# Fitting a nanobody to a PqqA binding protein

The surface we set out to examine was a patch of helices, neighbouring strands and connecting loops on a PqqA binding protein from Gammaproteobacteria. It offered a nanobody a mixture of aromatic, aliphatic and charged side chains.

The target: MSRKRIPQWRPGYRFQWEPAQEAFVLLYPEGMVRLNEGAGMIGELIDGQRSVAQIVAALANEFPDEDIGGDVDDFMQVAHEKHWLHFA

The starting nanobody: QVQLVETGGGLVQPGGSLRLSCTASGFPVSKYEMNWVRQAPGKGLEWLSSIFARGGITTYADSVKGRFTISRDNAKNTLYLQMNSLQPDDTAVYFCARSSFGIYEGDYAYWGQGTQVTVSS

A model of the two together, with the target as the first chain:
């Protein structure tokens, strides 16, 4: 996946904090996916305007001792395969 | 290198309590979602509890909610699990685990070696 691409949630998917789950969730008509904290942090930055590279850069400032880029790439690949996102 | 070392397991009577510790090295526990999981004899892994880096939000599996408390001491770089009202089916090896960054629930990047908890008369 090129990091120049811009991810956006597909129509019908809603990313939000869910108090009853105490987590970020991804809601869609058939169900809900509960996200771990790292996935939630990535999801907060998915706005249809930031490229994958810009998301990596924003998180790397908070986690300078980690290889954030690889983890973000993995998230984007999984989310693409599960049809959560499309990329421009 | 990332290491996690669990301690505090042992033999306890039903109804008793134990406090497990997990000392981390190679990363600050304050910056990552941390977890306790267990594996009973002959069974798969069971997630028990998590603590978020941001805001210190804690979550629990229904099977332990109200009996177990996750916490951490950032100065000691240590994660804790206070276990109360222990029953024989709490017998397991207990692991602390750091969540994979950027992966959804249940995906763990690093694990400790585990500590045995045995609840028996």
């Amino acid at each position: 996946m090129s990091r120049k691409r811009i991810p956006q949630w597909r129509p019908g998917y809603r990313f939000q904090w869910e108090p009853a789950q105490e987590a970020f969730v991804l809601l869609y008509p058939e169900g809900m996916v509960r996200l771990n904290e790292g996935a939630g942090m990535i999801g907060e930055l998915i706005d249809g305007q930031r490229s994958v590279a810009q998301i990596v850069a924003a998180l790397a400032n908070e986690f300078p001792d980690e290889d954030i880029g690889g983890d973000v790439d993995d998230f984007m690949q999984v989310a693409h395969e599960k049809h959560w996102l499309h990329f421009a | 290198q990332v290491q996690l070392v669990e301690t505090g397991g042992g033999l306890v009577q039903p109804g008793g309590s134990l406090r497990l510790s997990c000392t981390a090295s190679g990363f600050p526990v304050s910056k990552y979602e941390m977890n306790w999981v267990r594996q009973a004899p002959g069974k798969g892994l069971e997630w028990l509890s998590s603590i978020f880096a941001r805001g210190g939000i804690t979550t629990y599996a229904d099977s332990v909610k109200g009996r177990f408390t996750i916490s951490r001491d950032n100065a000691k770089n240590t994660l804790y699990l206070q276990m109360n009202s222990l029953q024989p089916d709490d017998t397991a090896v207990y692991f602390c685990a750091r969540s994979s960054f950027g992966i959804y629930e249940g995906d763990y990047a690093y694990w400790g070696q585990g500590t045995q908890v045995t609840v028996s008369s």

Every complex here was modelled, so the contacts and outcomes are predictions, not measurements. Residues are numbered sequentially along each chain, without an antibody scheme. In each round, a script mutated the best design so far, called the parent.

## Y104M

We began in the binder's CDR3, replacing Y104 with a flexible methionine. The starting design could not be placed reliably, so the tyrosine's contacts were unknown.

The mutant scored about level with the parent and was set aside. M104 lay against the target's L35, F75, V78 and W84, but reaching this hydrophobic patch brought no clear gain.

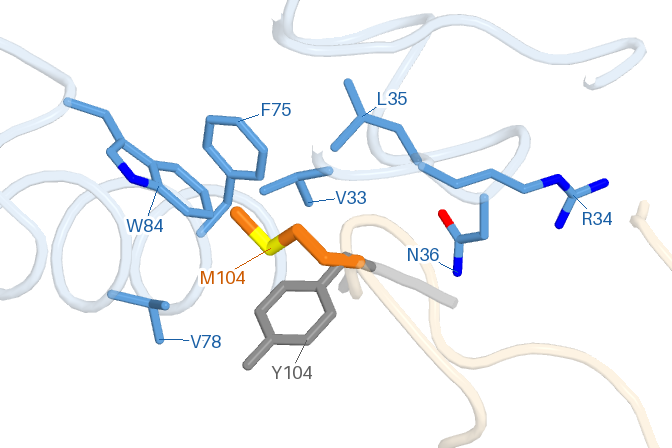
Y104M beside target V33, R34, L35, N36, F75, V78 and W84, with the old side chain gray, the new one orange and target residues blue. In every panel, a dashed line is a polar contact in that particular model; the discussion ignores those that don't recur across predictions.

## Y32E

Next, Y32 in CDR1, whose partners were also unknown, became glutamate.

This was predicted to diminish binding and was dropped. The placement stayed uncertain, leaving no contacts to explain why.

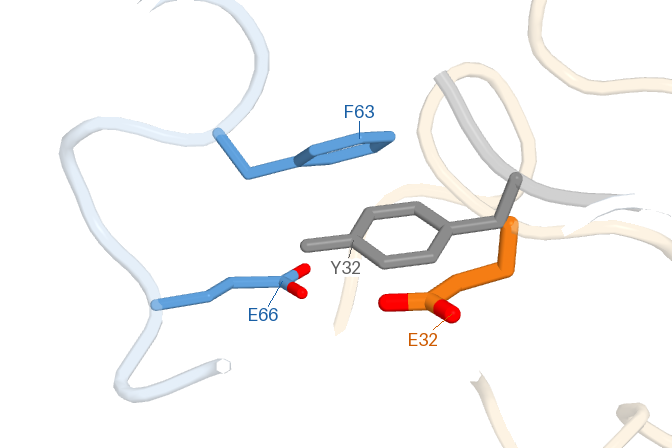
Y32E with target F63 and E66.

## I103G

Back in CDR3, I103, still without identifiable contacts, lost its branched side chain.

The mutation was predicted to improve binding, and this design became the parent. The backbone of G103 hydrogen-bonded to the target's N36, including a main-chain pairing. Glycine's small size and flexibility probably let the loop approach closely enough.

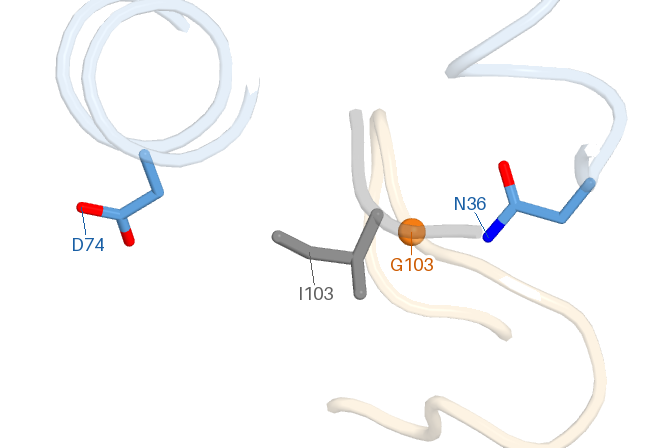
I103G with target N36 and D74.

## E33K

In CDR1, E33 rested against the target's E37 and hydrogen-bonded to its backbone. Lysine reversed the charge.

The mutant scored far below the parent and had no dependable placement. Lysine cannot accept a hydrogen bond as glutamate does, which may have outweighed any attraction to the acidic neighbour.

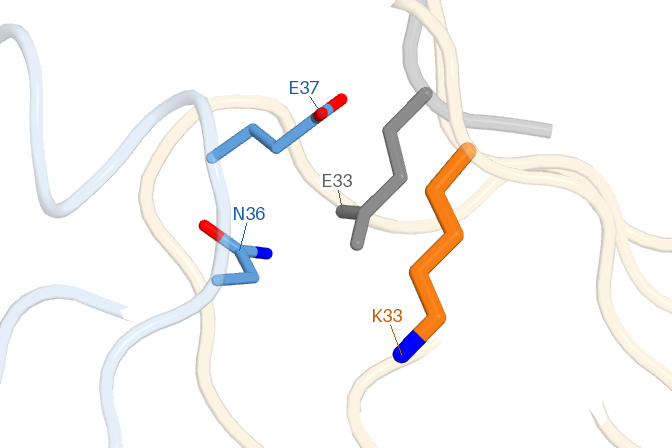
E33K with target N36 and E37.

## Y104Q

The binder's Y104 now sat against target L35, V78 and W84. This round exchanged its ring for glutamine's polar amide.

Predicted binding hardly moved, and tyrosine stayed. Q104 contacted target V33 and W84, suggesting that this parent did not depend on a ring there.

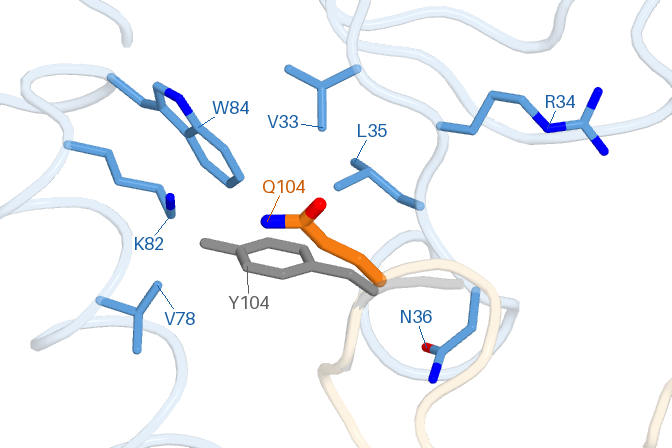
Y104Q with target V33, R34, L35, N36, V78, K82 and W84.

## Y104F+E105L

Here Y104, on that same patch, lost its hydroxyl, while its CDR3 neighbour E105, salt-bridged to the target's R34, became leucine.

The pair scored much like the parent and was not kept. F104 added target V33 to the tyrosine's contacts, and L105 leaned on R34. Extra packing may have offset the lost bridge, or the bridge may have been worth little.

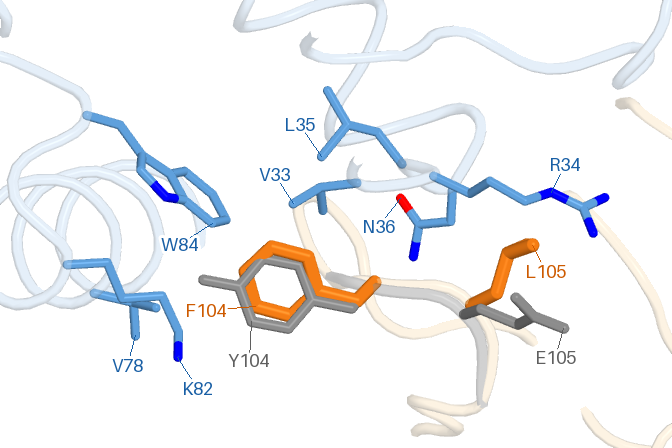
Y104F+E105L with target V33, R34, L35, N36, V78, K82 and W84.

## Y32N

In this parent, the binder's Y32 touched and hydrogen-bonded to target E66. It was shortened to asparagine.

Predicted binding was essentially unchanged, and the parent stood. N32 made no lasting contact, so the tyrosine's interactions seemed dispensable. The earlier glutamate may instead have suffered from bringing negative charge near E66.

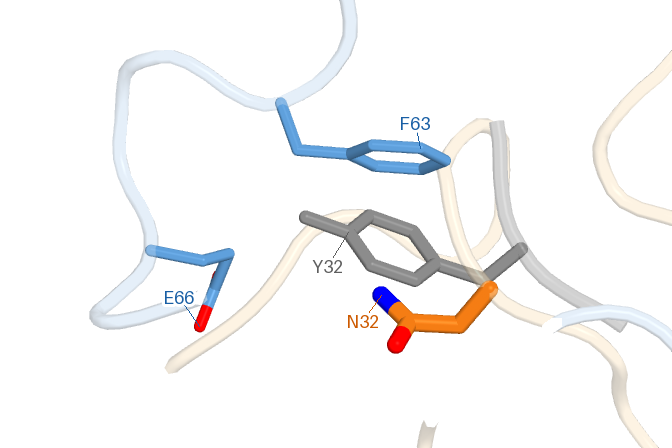
Y32N with target F63 and E66.

## G102S+Y104F

G102 in CDR3 grazed target N36, G38, A39, I42 and F75. It became serine, while Y104, on the hydrophobic patch, became phenylalanine.

Together they were predicted to impair binding, and no reliable placement emerged. Crowding by serine was plausible, although this round could not separate the mutations.

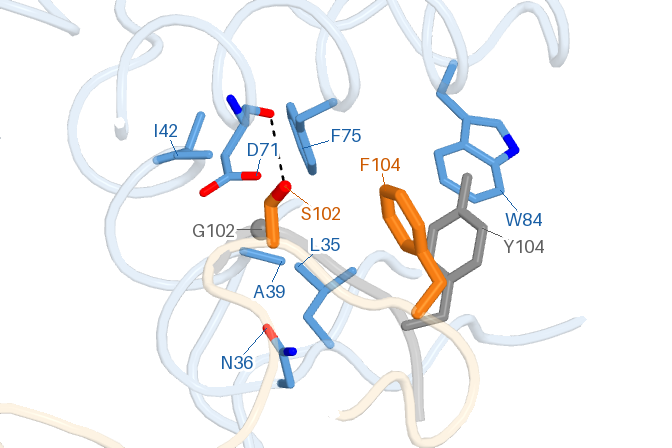
G102S+Y104F with target L35, N36, A39, I42, D71, F75 and W84.

## T59N

In CDR2, T59 lay against the target's E22 and was changed to asparagine.

The design scored on a par with the parent, so threonine remained. N59 kept the contact and added a hydrogen bond to E22's backbone, perhaps merely replacing one with water.

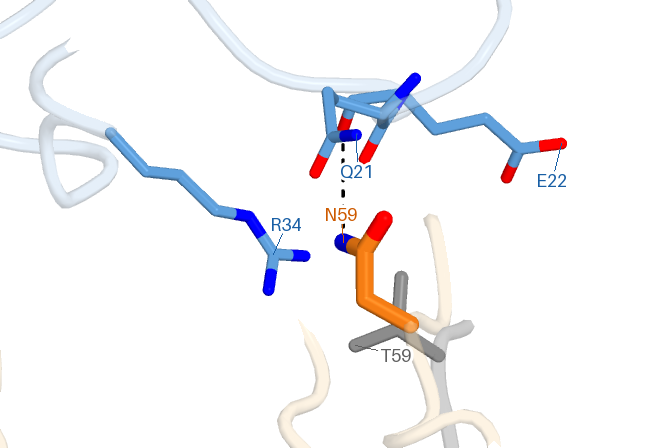
T59N with target Q21, E22 and R34.

## R98Y

R98, at the base of CDR3, had no persistent contact with the target. Tyrosine took its place.

This was predicted to diminish binding sharply, and the complex became uncertain. Direct contacts did not explain the loss. Arginine may have supported the loop's shape or complemented the target's negative charge.

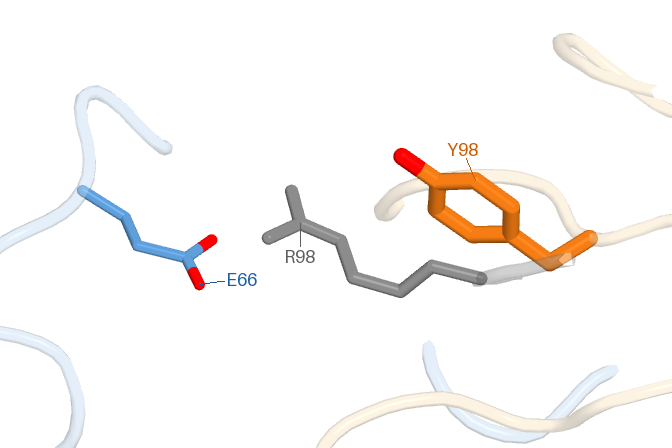
R98Y with target E66.

## E105P

The binder's E105, still paired with target R34, became proline, which removes the charge and restricts the backbone.

The mutant scored about the same and was not adopted. P105 met target V33, binder E33 gained contact with target N36, and binder T59 hydrogen-bonded to R34. However, G103 lost its main-chain pairing with N36, and binder F52 and Y104 left target W17 and L35, respectively. Gains and losses apparently cancelled.

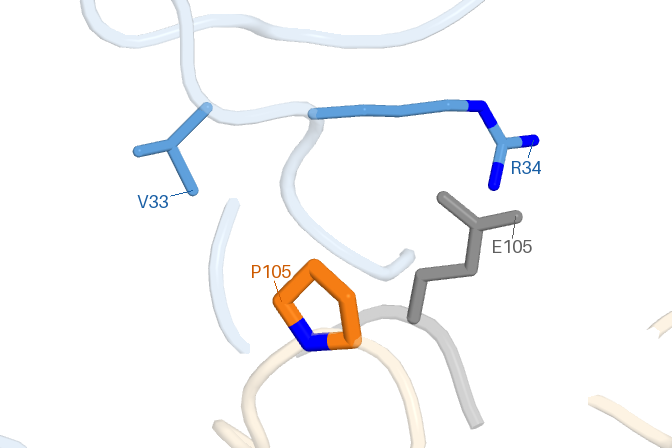
E105P with target V33 and R34.

## F52L+Y104F

F52 in CDR2, which lay against target W17 and E37, became leucine. Alongside it, Y104, on target L35, V78 and W84, became phenylalanine.

The combination was predicted to boost binding and joined I103G in the parent. L52 retained only E37, while F104 added target F75. Binder K31 gained a hydrogen bond to target E62's backbone, and binder R54 traded target M41 and a salt bridge with E62 for contact with F24. The interface seemed to have resettled, and neither mutation could be credited alone.

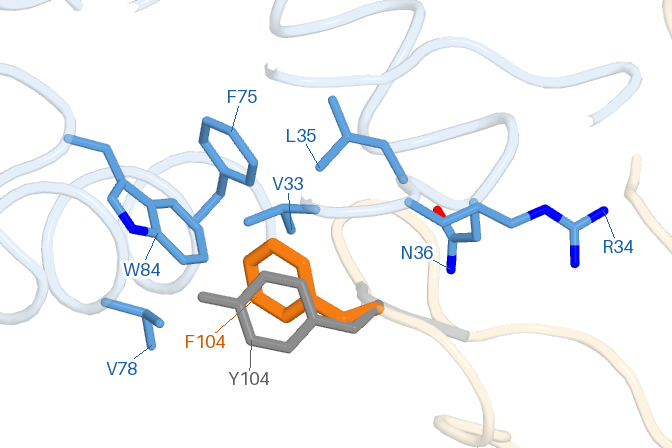
Y104F with target V33, R34, L35, N36, F75, V78 and W84.

## G102S

Serine was now tried alone at binder G102, which still brushed target N36, G38, A39, I42 and F75.

It scored below the parent, even though S102 contacted target D71 and F75 and hydrogen-bonded to D71's backbone. Both serine designs had now fallen short, suggesting that this spot needed glycine's compactness or backbone freedom.

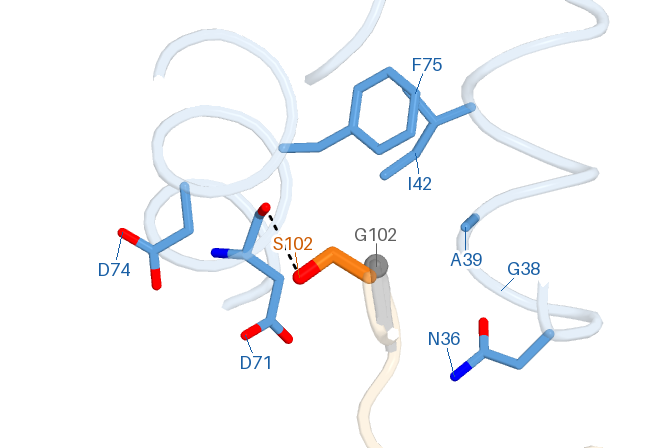
G102S with target N36, G38, A39, I42, D71, D74 and F75.

## R54G

R54 in CDR2 touched target F24, formed a salt bridge with E44 and hydrogen-bonded through its own backbone to E37. Glycine removed the side chain.

The change was predicted to impair binding severely. G54 held no steady contact, and binder K31, Y32 and I57 lost their respective links to target E62, F63 and W17. Arginine probably steadied both CDR1 and CDR2 on the target.

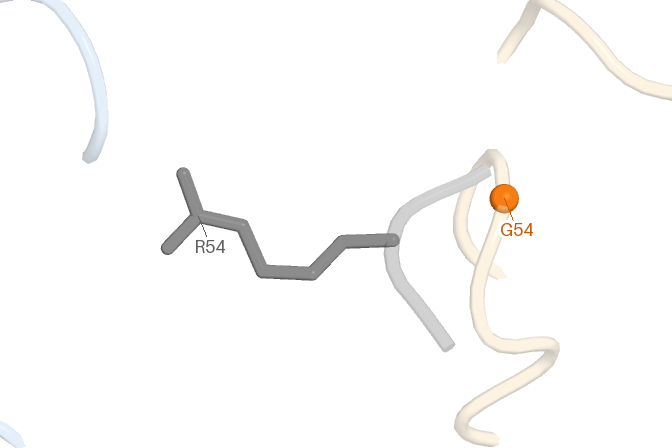
R54G, with the old binder laid onto the new pose and no target residue close enough to draw.

## E105P

Proline returned at position 105, now in the parent carrying F52L+Y104F, where E105 only skimmed target R34.

The design scored far above the parent and replaced it. P105 nestled against target R34 and L35. With no salt bridge left to sacrifice, proline may have stiffened an already suitable loop. A mutation that was neutral in one background had become valuable in another.

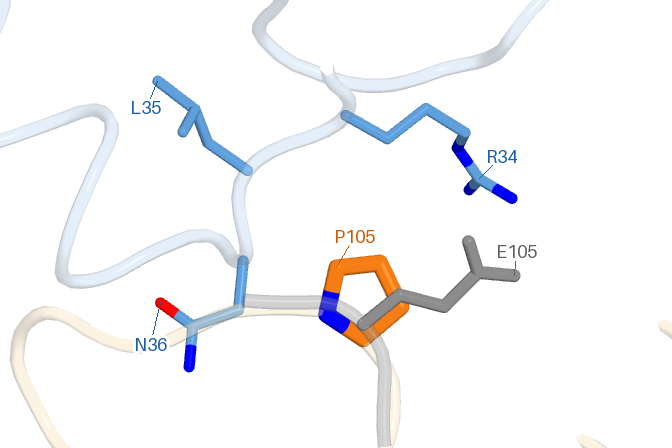
E105P with target R34, L35 and N36.

## R54Q+F104L

Binder R54, now against target W17 and F24 and still bonded to E37 and E44, became glutamine. Binder F104, covering target V33, L35, V78 and W84, became leucine.

The pair scored far below the parent. Q54 kept the backbone bond and touched E37 and M41, but lacked the salt bridge, while L104 shifted to V78, K82 and W84. Binder K31, Y32 and L52 lost contacts, and binder E33 came near the like charge of target E37. Two anchors may have loosened at once.

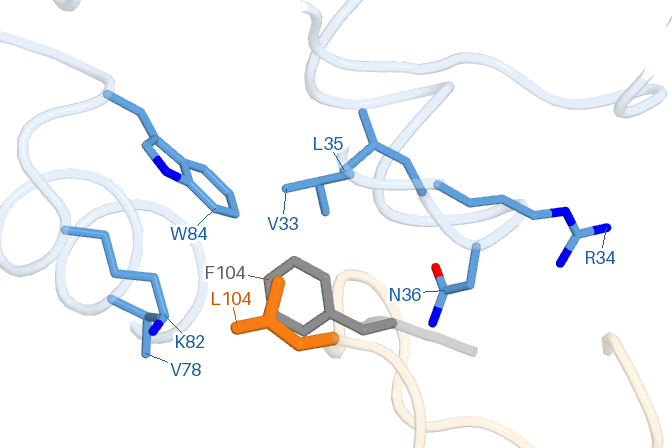
F104L with target V33, R34, L35, N36, V78, K82 and W84.

## F104L

Leucine alone then replaced binder F104 on target V33, L35, V78 and W84.

This was predicted to diminish binding, though less than the pair had, implying an additional cost from R54Q. L104 touched the patch only lightly, binder L52 left target W17, and binder R54 lost its bridge to E44. Earlier parents had tolerated methionine and glutamine here, so the ring may have mattered only once the surrounding loop had changed.

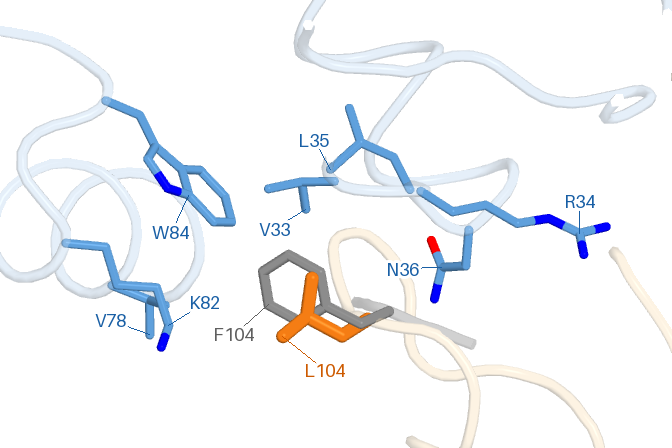
F104L with target V33, R34, L35, N36, V78, K82 and W84.

## F52L+I103G+Y104F+E105P

The best design carried these four mutations and scored far above the start, with a confidently modelled interface.

Its sequence: QVQLVETGGGLVQPGGSLRLSCTASGFPVSKYEMNWVRQAPGKGLEWLSSILARGGITTYADSVKGRFTISRDNAKNTLYLQMNSLQPDDTAVYFCARSSFGGFPGDYAYWGQGTQVTVSS

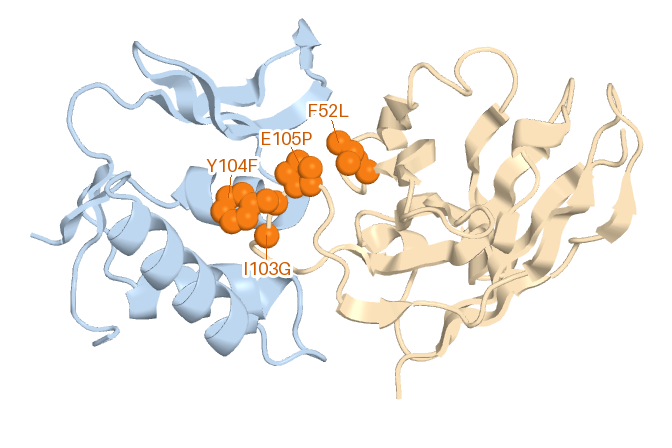
The final complex, with the target pale blue, the binder pale orange and side chains that differ from the start as orange spheres.

So what did this target want? In CDR3, the predictions favored glycine at 102 and 103, bringing the backbone against target N36, followed by phenylalanine on the hydrophobic patch and proline against R34 and L35. Proline paid off only with F52L+Y104F present. Binder F101, never mutated, filled a broad site that included target M41, I42, L59, F63 and I68.

Elsewhere, they favored glutamate at binder position 33 for target E37's backbone, arginine at 54 for E44, W17 and F24, and arginine at 98, which ultimately formed a salt bridge with target E66. Positions 32 and 59 tolerated asparagine.

The predictions argued against glutamate at 32, lysine at 33, tyrosine at 98, serine at 102, giving up arginine at 54 and, in the finished loop, shrinking F104 to leucine.